Designing an antibody Fv against a WGR domain-containing protein

Target, a WGR domain-containing protein from Altericroceibacterium spongiae, possibly just one domain: MEELQIYWRAEDPARNIARAYHLSVSHDLFGWICVETRWGRIGCTGQSQRRAFPEEQEARRYIRSIMRKRATAPARIGTAYRIVEGSENQINI

Starting Fv: VH: QVQLVQSGGEVKKPGASVKVSCKASGYTFTNDLISWVRQAPGQGLEWMGWILQGYSETKYAQKVQGRVSMTIDTHTSTANMELRSLRSDDTAVYYCAKSNYYDMFSGKKENRDVWGQGTTVTVSS VL: DVVMTQSPLSLPVTLGQPASISCRSSQSFKDKYASGQLSWFQQRPGQSPRRLIYKLSKRASGVPDRFSGSGSGTDFTLKISRVEAEDVGVYYCMQLAYGRSTFGGGTKVEIK

In silico complex, binder last:
């Protein structure tokens, strides 16, 4: 599984929405696939979480759920996330 | 500069327990995966497991499952590995190590693997 | 469980000459998933291990370009194009499979 980075933003000043979301995929020293996420208000530290998976199928399933939540943002928060760096095409899920 | 400094060597009797500490210097553990590897005298490397901060998730090698506990104290940036019910074949040098990860706050990827200096544990009667 | 078998166990080498170390996995893995998880480690005498190669063929930071990794399926190779005195030590392959990281038994590289 390739290492990758994707950055999203969801912005709507009229509704005071200024959200950032970051996804990072890397490998540990011993081959474990690490998926790290970071989210919060633009300009703030926010929250982060890291998961480790022994196999690509598990990591891809987790990443797909992250991607789906970004894609469904208009229905959930009324504002779309857009990719500002990276590409969804790098994740063959 | 990031370093992992391990506790000093120990001599233990069979049936005892040992705790090996691994302290970060120049770095504070945040969402880190800390791995443990041991090496018996004249033998190869053996993966023991890891602990992932955050969820307090652990994964242990089958050979030591049930006898090992791994923890991270984020306040002191110290990882600990405790091995219980020691046997003579637990005599080894124990290493901690951390992998590369992306630093989301600085935008820099940490590209340097870090290994502790090793801790010799001798189990003898 | 997966067994990683290295050969040779001991490899006497001549300075400036190439060297090749083999690693074989007891189980075949799909190349795009398992082969990409193969790593090589070096342990110089009296030192902690260090990663040389990860993701089958990528050099870790600070590793000279005389080191290269290759292979697929169950057969993997570490090559040193021109052996230097500092290359003395034990080399281990390692693969993650079945939720466990497994090292090979090691290959000791010595100068003739």
């Amino acid at each position: 599984m390739e290492e990758l980075q994707i950055y999203w933003r969801a912005e709507d000043p009229a509704r005071n929405i200024a959200r950032a979301y970051h996804l990072s995929v890397s490998h540990d020293l011993f081959g474990w696939i690490c998926v790290e996420t970071r989210w919060g208000r633009i300009g703030c530290t926010g929250q982060s979480q890291r998961r480790a998976f022994p196999e690509e199928q598990e990591a891809r399933r987790y990443i797909r759920s992250i991607m789906r939540k970004r894609a469904t943002a208009p229905a959930r928060i009324g504002t779309a996330y857009r990719i500002v760096e990276g590409s969804e095409n790098q994740i063959n899920i | 500069q990031v370093q992992l400094v391990q506790s000093g060597g120990e001599v233990k009797k069979p049936g005892a327990s040992v705790k090996v500490s691994c302290k970060a210097s120049g770095y504070t553990f945040t969402n880190d995966l800390i791995s443990w590897v041991r090496q018996a005298p004249g033998q190869g490397l053996e993966w023991m497991g890891w602990i992932l901060q955050g969820y307090s998730e652990t994964k242990y090698a089958q050979k030591v499952q049930g006898r090992v506990s791994m923890t991270i104290d984020t306040h002191t940036s110290t990882a600990n590995m405790e091995l219980r019910s020691l046997r003579s074949d637990d005599t080894a040098v124990y290493y901690c190590a951390k992998s590369n990860y992306y630093d989301m706050f600085s935008g820099k990827k940490e590209n340097r693997d870090v290994w502790g200096q090793g801790t010799t544990v001798t189990v003898s009667s | 469980d997966v067994v990683m078998t290295q050969s040779p166990l001991s490899l006497p080498v001549t300075l400036g000459q190439p060297a090749s170390i083999s690693c074989r996995s007891s189980q075949s893995f799909k190349d795009k998933y398992a082969s990409g998880q193969l790593s090589w480690f070096q342990q110089r005498p009296g030192q902690s291990p260090r990663r040389l190669i990860y993701k089958l063929s990528k050099r870790a930071s600070g590793v000279p370009d005389r080191f290269s990794g290759s292979g697929s399926g169950t057969d993997f190779t570490l090559k040193i194009s021109r052996v230097e005195a500092e290359d003395v030590g034990v080399y281990y392959c390692m693969q993650l499979a079945y939720g466990r990281s497994t090292f090979g038994g090691g290959t000791k590289v010595e100068i003739k």

The site spans several target strands and loops. The loop bearing target L29 and F30 sits between the antibody's heavy chain (HC) and light chain (LC), while HC loops reach strand residues such as target Y7, H22 and R50. Numbering is sequential along each chain. Every structure and every effect on binding described here is computed, not measured.

Round 1. What does HC L52→I, in CDR-H2, do to the starting design?

Result: It is predicted to be helpful and becomes the running best. Both side chains rest against target R50 and R51. Isoleucine's earlier branching may fit this strand better, though the contacts show no clear difference.

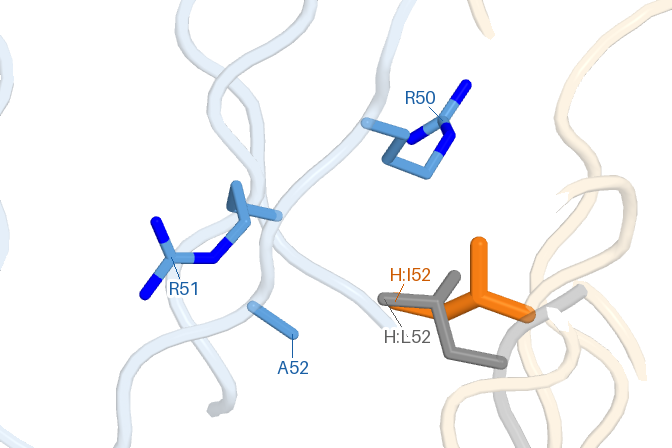
HC L52→I, with the old side chain gray, the new one orange, and target R50, R51 and A52 blue. These views use one predicted model apiece and draw its polar contacts as dashes; the text goes by what most predictions agree on, which may be fewer bonds.

Round 2. How does LC Y33→I, in CDR-L1, compare with the running best?

Result: The mutation is predicted to be harmless but brings no gain, and is not kept. Either residue lies against target E56, suggesting that this contact needs no aromatic ring.

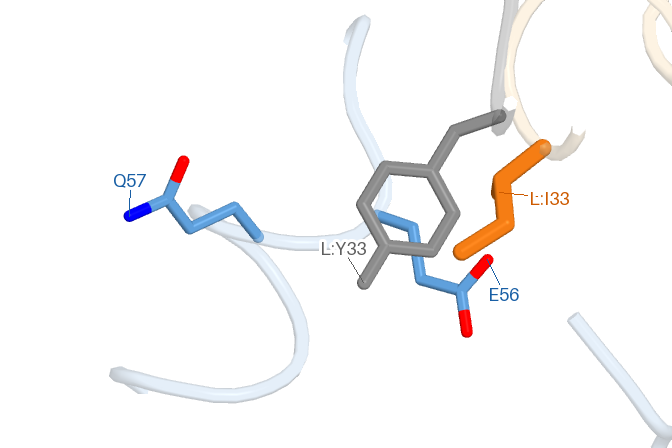
LC Y33→I beside target E56 and Q57.

Round 3. What follows from combining HC N31→T, S35→F and M104→H with LC Q37→L?

Result: The set is computed to be highly unfavorable and is dropped. In the running best, HC N31 hydrogen-bonds to target S48 and R50, HC S35 meets target F30, HC M104 covers target H22 and E36 through R38, and LC Q37 grazes target G31. The variant cannot be placed reliably. A bulky ring at HC 35 might crowd target F30, but no single mutation can be blamed.

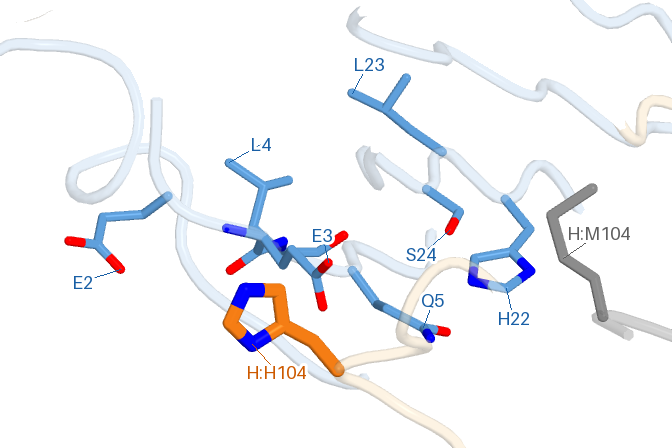
HC M104→H, overlaid on the earlier design's pose, with target E2 through Q5 and H22 through S24.

Round 4. What happens when LC G99→V adds a side chain to CDR-L3?

Result: This is predicted to be harmful, so glycine stays. Glycine only brushes target W32 and P54. Valine rests on P54, but hydrogen bonds disappear from LC R51 to the target D28 backbone and from LC S101 to target F30 and W32. The added bulk may shift the light chain against the target loop.

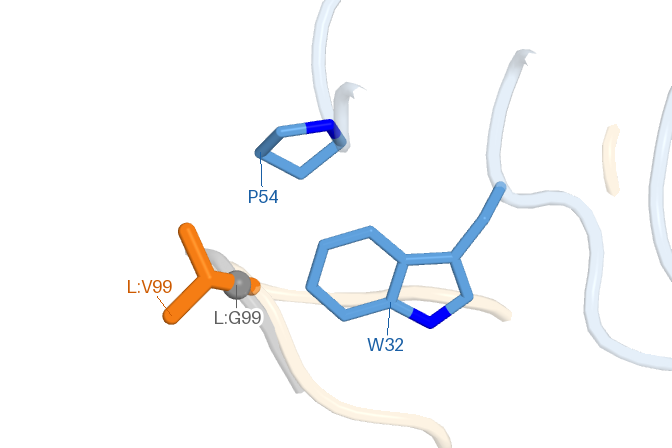
LC G99→V near target W32 and P54.

Round 5. How do HC S99→R and LC S101→Y, one in each CDR3, fare together?

Result: They are predicted to be very harmful and are discarded. Both serines hydrogen-bond to the target loop's backbone, HC S99 at L29 and LC S101 at F30. Large replacements may not fit so close to it, though the variant gives no dependable structure to check.

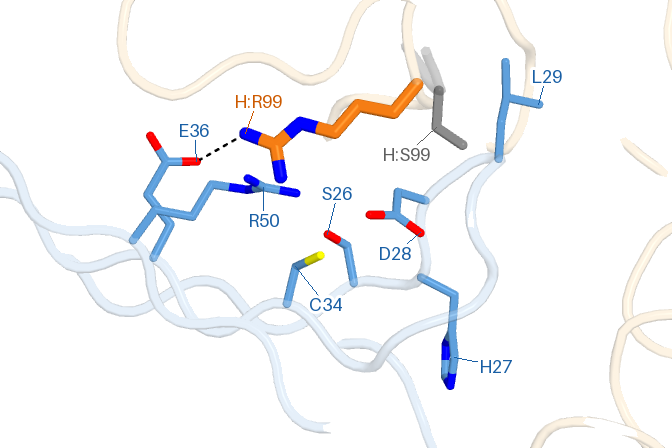
HC S99→R among target S26 through L29, C34, E36 and R50.

Round 6. What is the effect of HC Y101→Q with LC Y98→Q, also in the CDR3 loops?

Result: Computed to be favorable, the pair joins the running best. HC Y101 hardly reaches target R50, whereas glutamine hydrogen-bonds to it, as suits an amide near arginine. LC 98 has no lasting target contact either way. Elsewhere, HC M104 gains contact with target S24, and LC K55 loses its bond to target M1. The new hydrogen bond is a plausible cause, but neither mutation is tested alone.

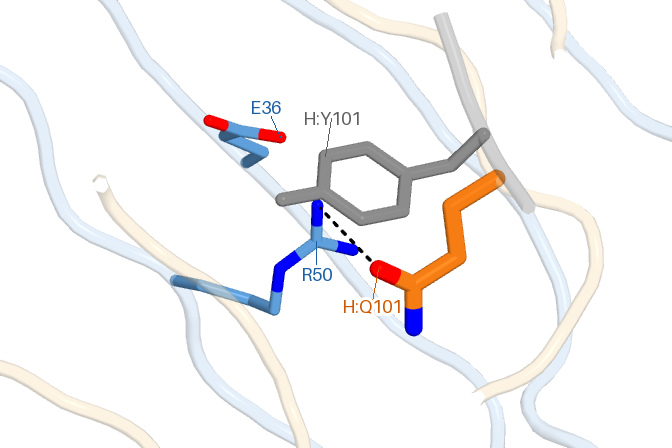
HC Y101→Q with target E36 and R50.

Round 7. What comes of HC M104→S and D113→M plus LC L96→A and G99→W?

Result: The combination is computed to be strongly unfavorable and is set aside. Beforehand, HC M104 spreads across the target strands, HC D113 meets target L29, and LC L96 covers target G31, W32 and P54. Shrinking two hydrophobic residues may cost packing, and tryptophan may crowd LC 99. Without a reliable placement, both ideas remain guesses.

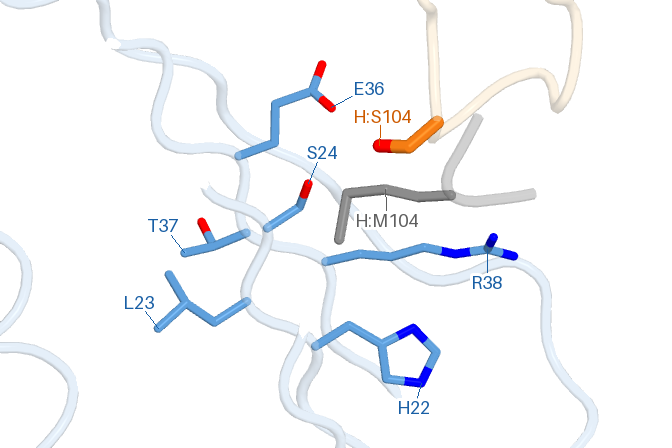
HC M104→S facing target H22 through S24 and E36 through R38.

Round 8. How does the design respond to HC N31→P in CDR-H1 and HC S99→K in CDR-H3?

Result: The pair is predicted to be very harmful, leaving the running best unchanged. Lysine keeps contact with target L29 and adds a salt bridge to target E3. Proline, however, loses asparagine's hydrogen bonds to target E36 and R50, and HC Y102 loses its bond to target Y7. The new charge pairing apparently cannot offset the disruption along the strands.

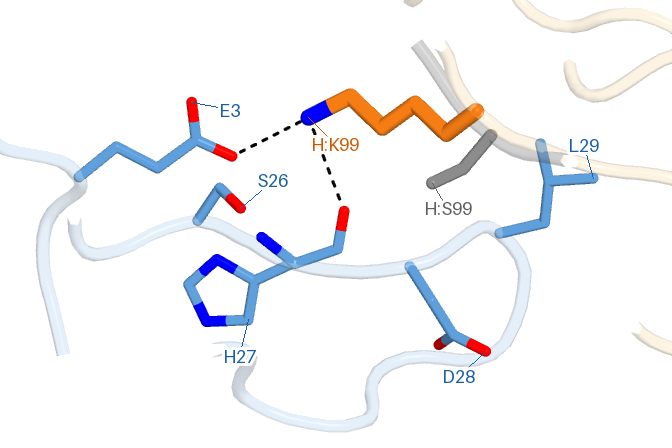
HC S99→K with target E3 and S26 through L29.

Round 9. What do HC G54→S, M104→Y and G107→K do alongside LC S101→P?

Result: Together they are predicted to be helpful, and all are carried forward. Neither glycine has a steady target partner. Now HC S54 hydrogen-bonds to the target R50 backbone, while HC K107 lies against target Y7 and pairs its positive charge with target E85. HC Y104 retains methionine's contacts with target H22 and R38, trading the others for Y7. LC P101 gives up serine's hydrogen bonds but nestles against target F30. The wider reach may explain the gain, though individual contributions are unresolved.

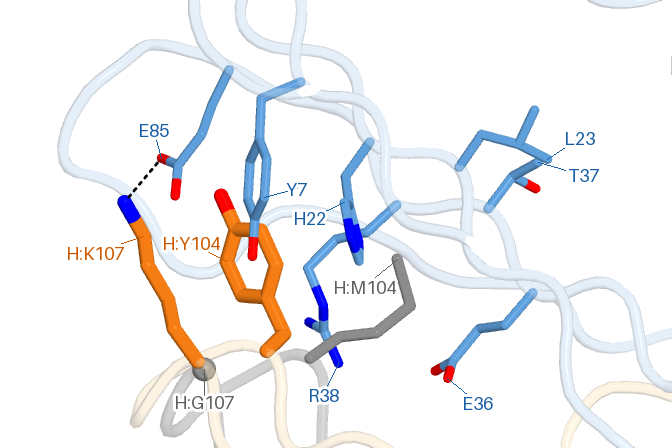
HC M104→Y and G107→K with target residues including Y7, H22, R38 and E85.

Round 10. What does LC Q37→L, in CDR-L1, do by itself?

Result: It is computed to be neutral and is not adopted. Both residues merely skim target G31. This suggests that the HC mutations drive the loss in round 3, although the background now differs.

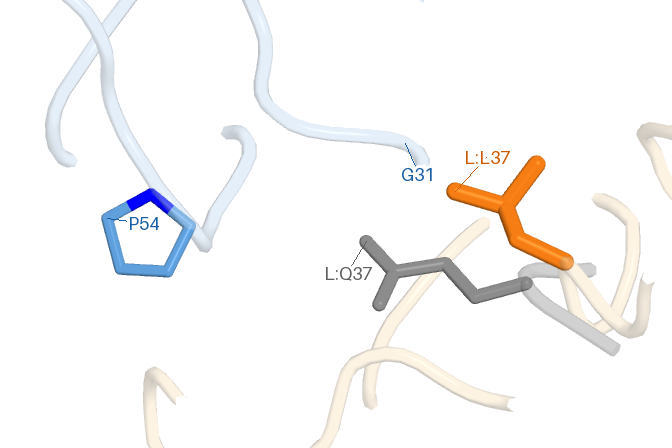
LC Q37→L near target G31 and P54.

Round 11. How do HC N31→T and S99→N fare with LC L96→F and P101→L?

Result: This set is computed to be highly unfavorable, and none of it is kept. HC T31 loses the hydrogen bonds to target S48 and R50, and HC N99 loses one to the target H27 backbone. LC F96 exchanges target P54 for F30, which LC L101 also touches. Lost polar contacts and crowding around F30 could both contribute.

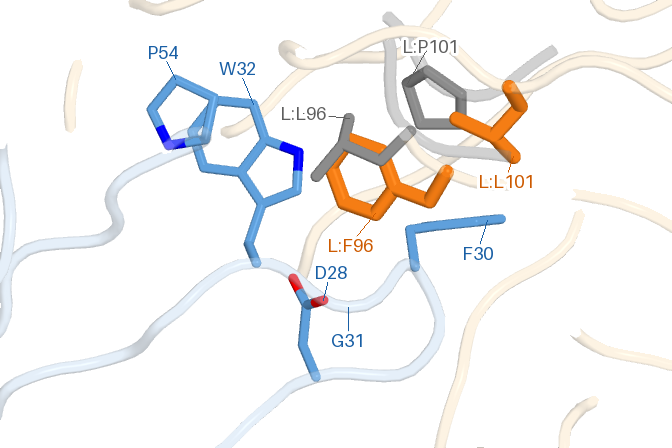
LC L96→F and P101→L around target D28, F30, G31, W32 and P54.

Round 12. What about HC Y55→N and K109→Y with LC Y33→E and G99→S?

Result: They are predicted to be harmless overall, and the running best stands. HC 55 loses its hydrogen bond to target Q49, HC 109 its salt bridge to target E3, and LC 33 its faint contact with target E56. Meanwhile, LC S99 meets target P54, and hydrogen bonds form from HC N31 to target E36 and from LC Q37 to the P54 backbone. Gains and losses may cancel.

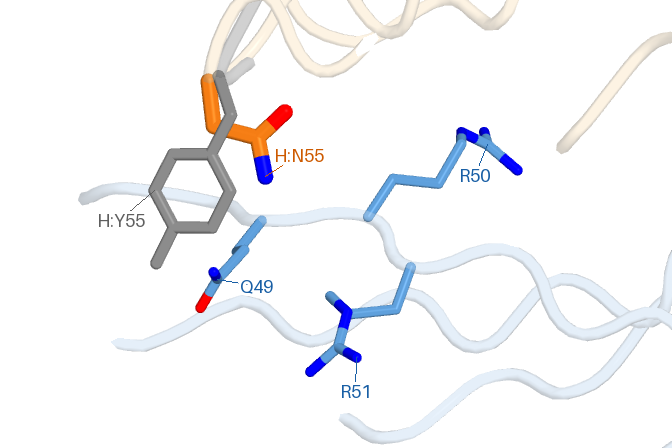
HC Y55→N beside target Q49, R50 and R51.

Round 13. What is the outcome of HC L33→A, Y55→G and K107→R plus LC Y33→S?

Result: Predicted to be very harmful, the group is rejected. HC A33 loses leucine's packing against target D28, and HC G55 no longer reaches target Q49. HC R107 preserves lysine's contacts, and LC 33 stays marginal. Since round 12 tolerates losing HC Y55, suspicion falls on the shortened HC 33 or on glycine's flexibility at HC 55.

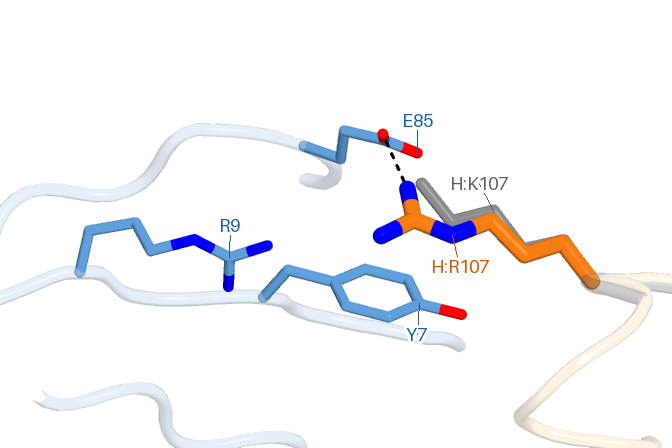
HC K107→R with target Y7, R9 and E85.

Round 14. Where do HC S35→I in CDR-H1 and LC L96→Y in CDR-L3 lead?

Result: The change is computed to be strongly unfavorable and is not retained. The original residues flank the target loop, HC S35 at F30 and LC L96 at G31 and W32. Enlarging both may narrow the pocket too far, but the variant's position is too uncertain to confirm this.

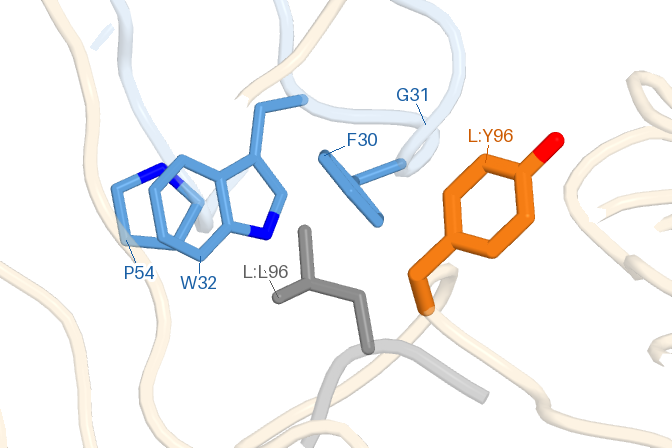
LC L96→Y beside target F30, G31, W32 and P54.

Round 15. What effect does LC K58→R have in CDR-L2?

Result: The swap is predicted to be neutral, and lysine remains. Both residues form a salt bridge with target E2, so either positive group seems to serve.

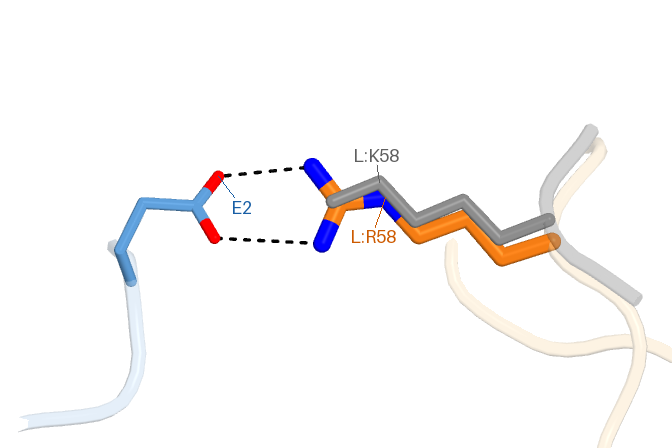
LC K58→R with target E2.

The overall best is the design from round 9, carrying HC L52→I, G54→S, Y101→Q, M104→Y and G107→K with LC Y98→Q and S101→P. It is computed to be far more favorable than the start, with moderate confidence in its modelled interface.

Its sequence: VH: QVQLVQSGGEVKKPGASVKVSCKASGYTFTNDLISWVRQAPGQGLEWMGWIIQSYSETKYAQKVQGRVSMTIDTHTSTANMELRSLRSDDTAVYYCAKSNQYDYFSKKKENRDVWGQGTTVTVSS VL: DVVMTQSPLSLPVTLGQPASISCRSSQSFKDKYASGQLSWFQQRPGQSPRRLIYKLSKRASGVPDRFSGSGSGTDFTLKISRVEAEDVGVYYCMQLAQGRPTFGGGTKVEIK

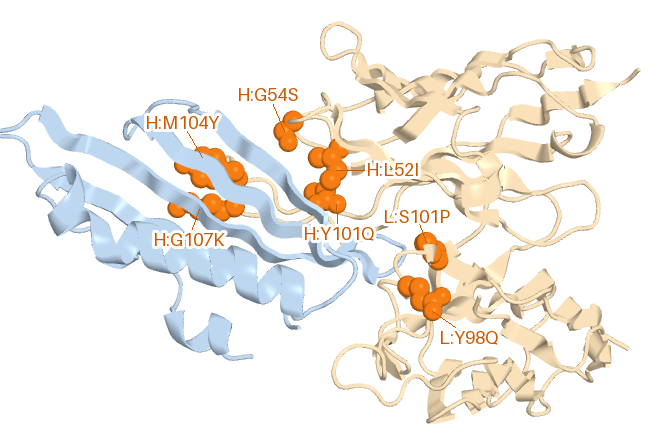
The final complex, with the target pale blue, the binder pale orange and side chains that differ from the start as orange spheres.

The predictions favor a largely hydrophobic pocket for target L29, F30 and W32, lined by HC V37, W47, W50 and W115 and LC F41, M94, L96, P101 and F103. Along the strands, they favor hydrogen-bonding asparagine at HC 31 and isoleucine at HC 52. The best model also has serine at HC 54, tyrosines at HC 102 and 104 against target Y7 and H22, and positive charges at HC 107 and LC 58 facing target E85 and E2.

They disfavor valine at LC 99 and, on the evidence of combined mutations only, enlarging HC S35 or S99, shortening HC L33, or replacing HC N31 or LC L96. Overall, the predictions favor preserving the close fit around the target loop while adding contacts along the strands.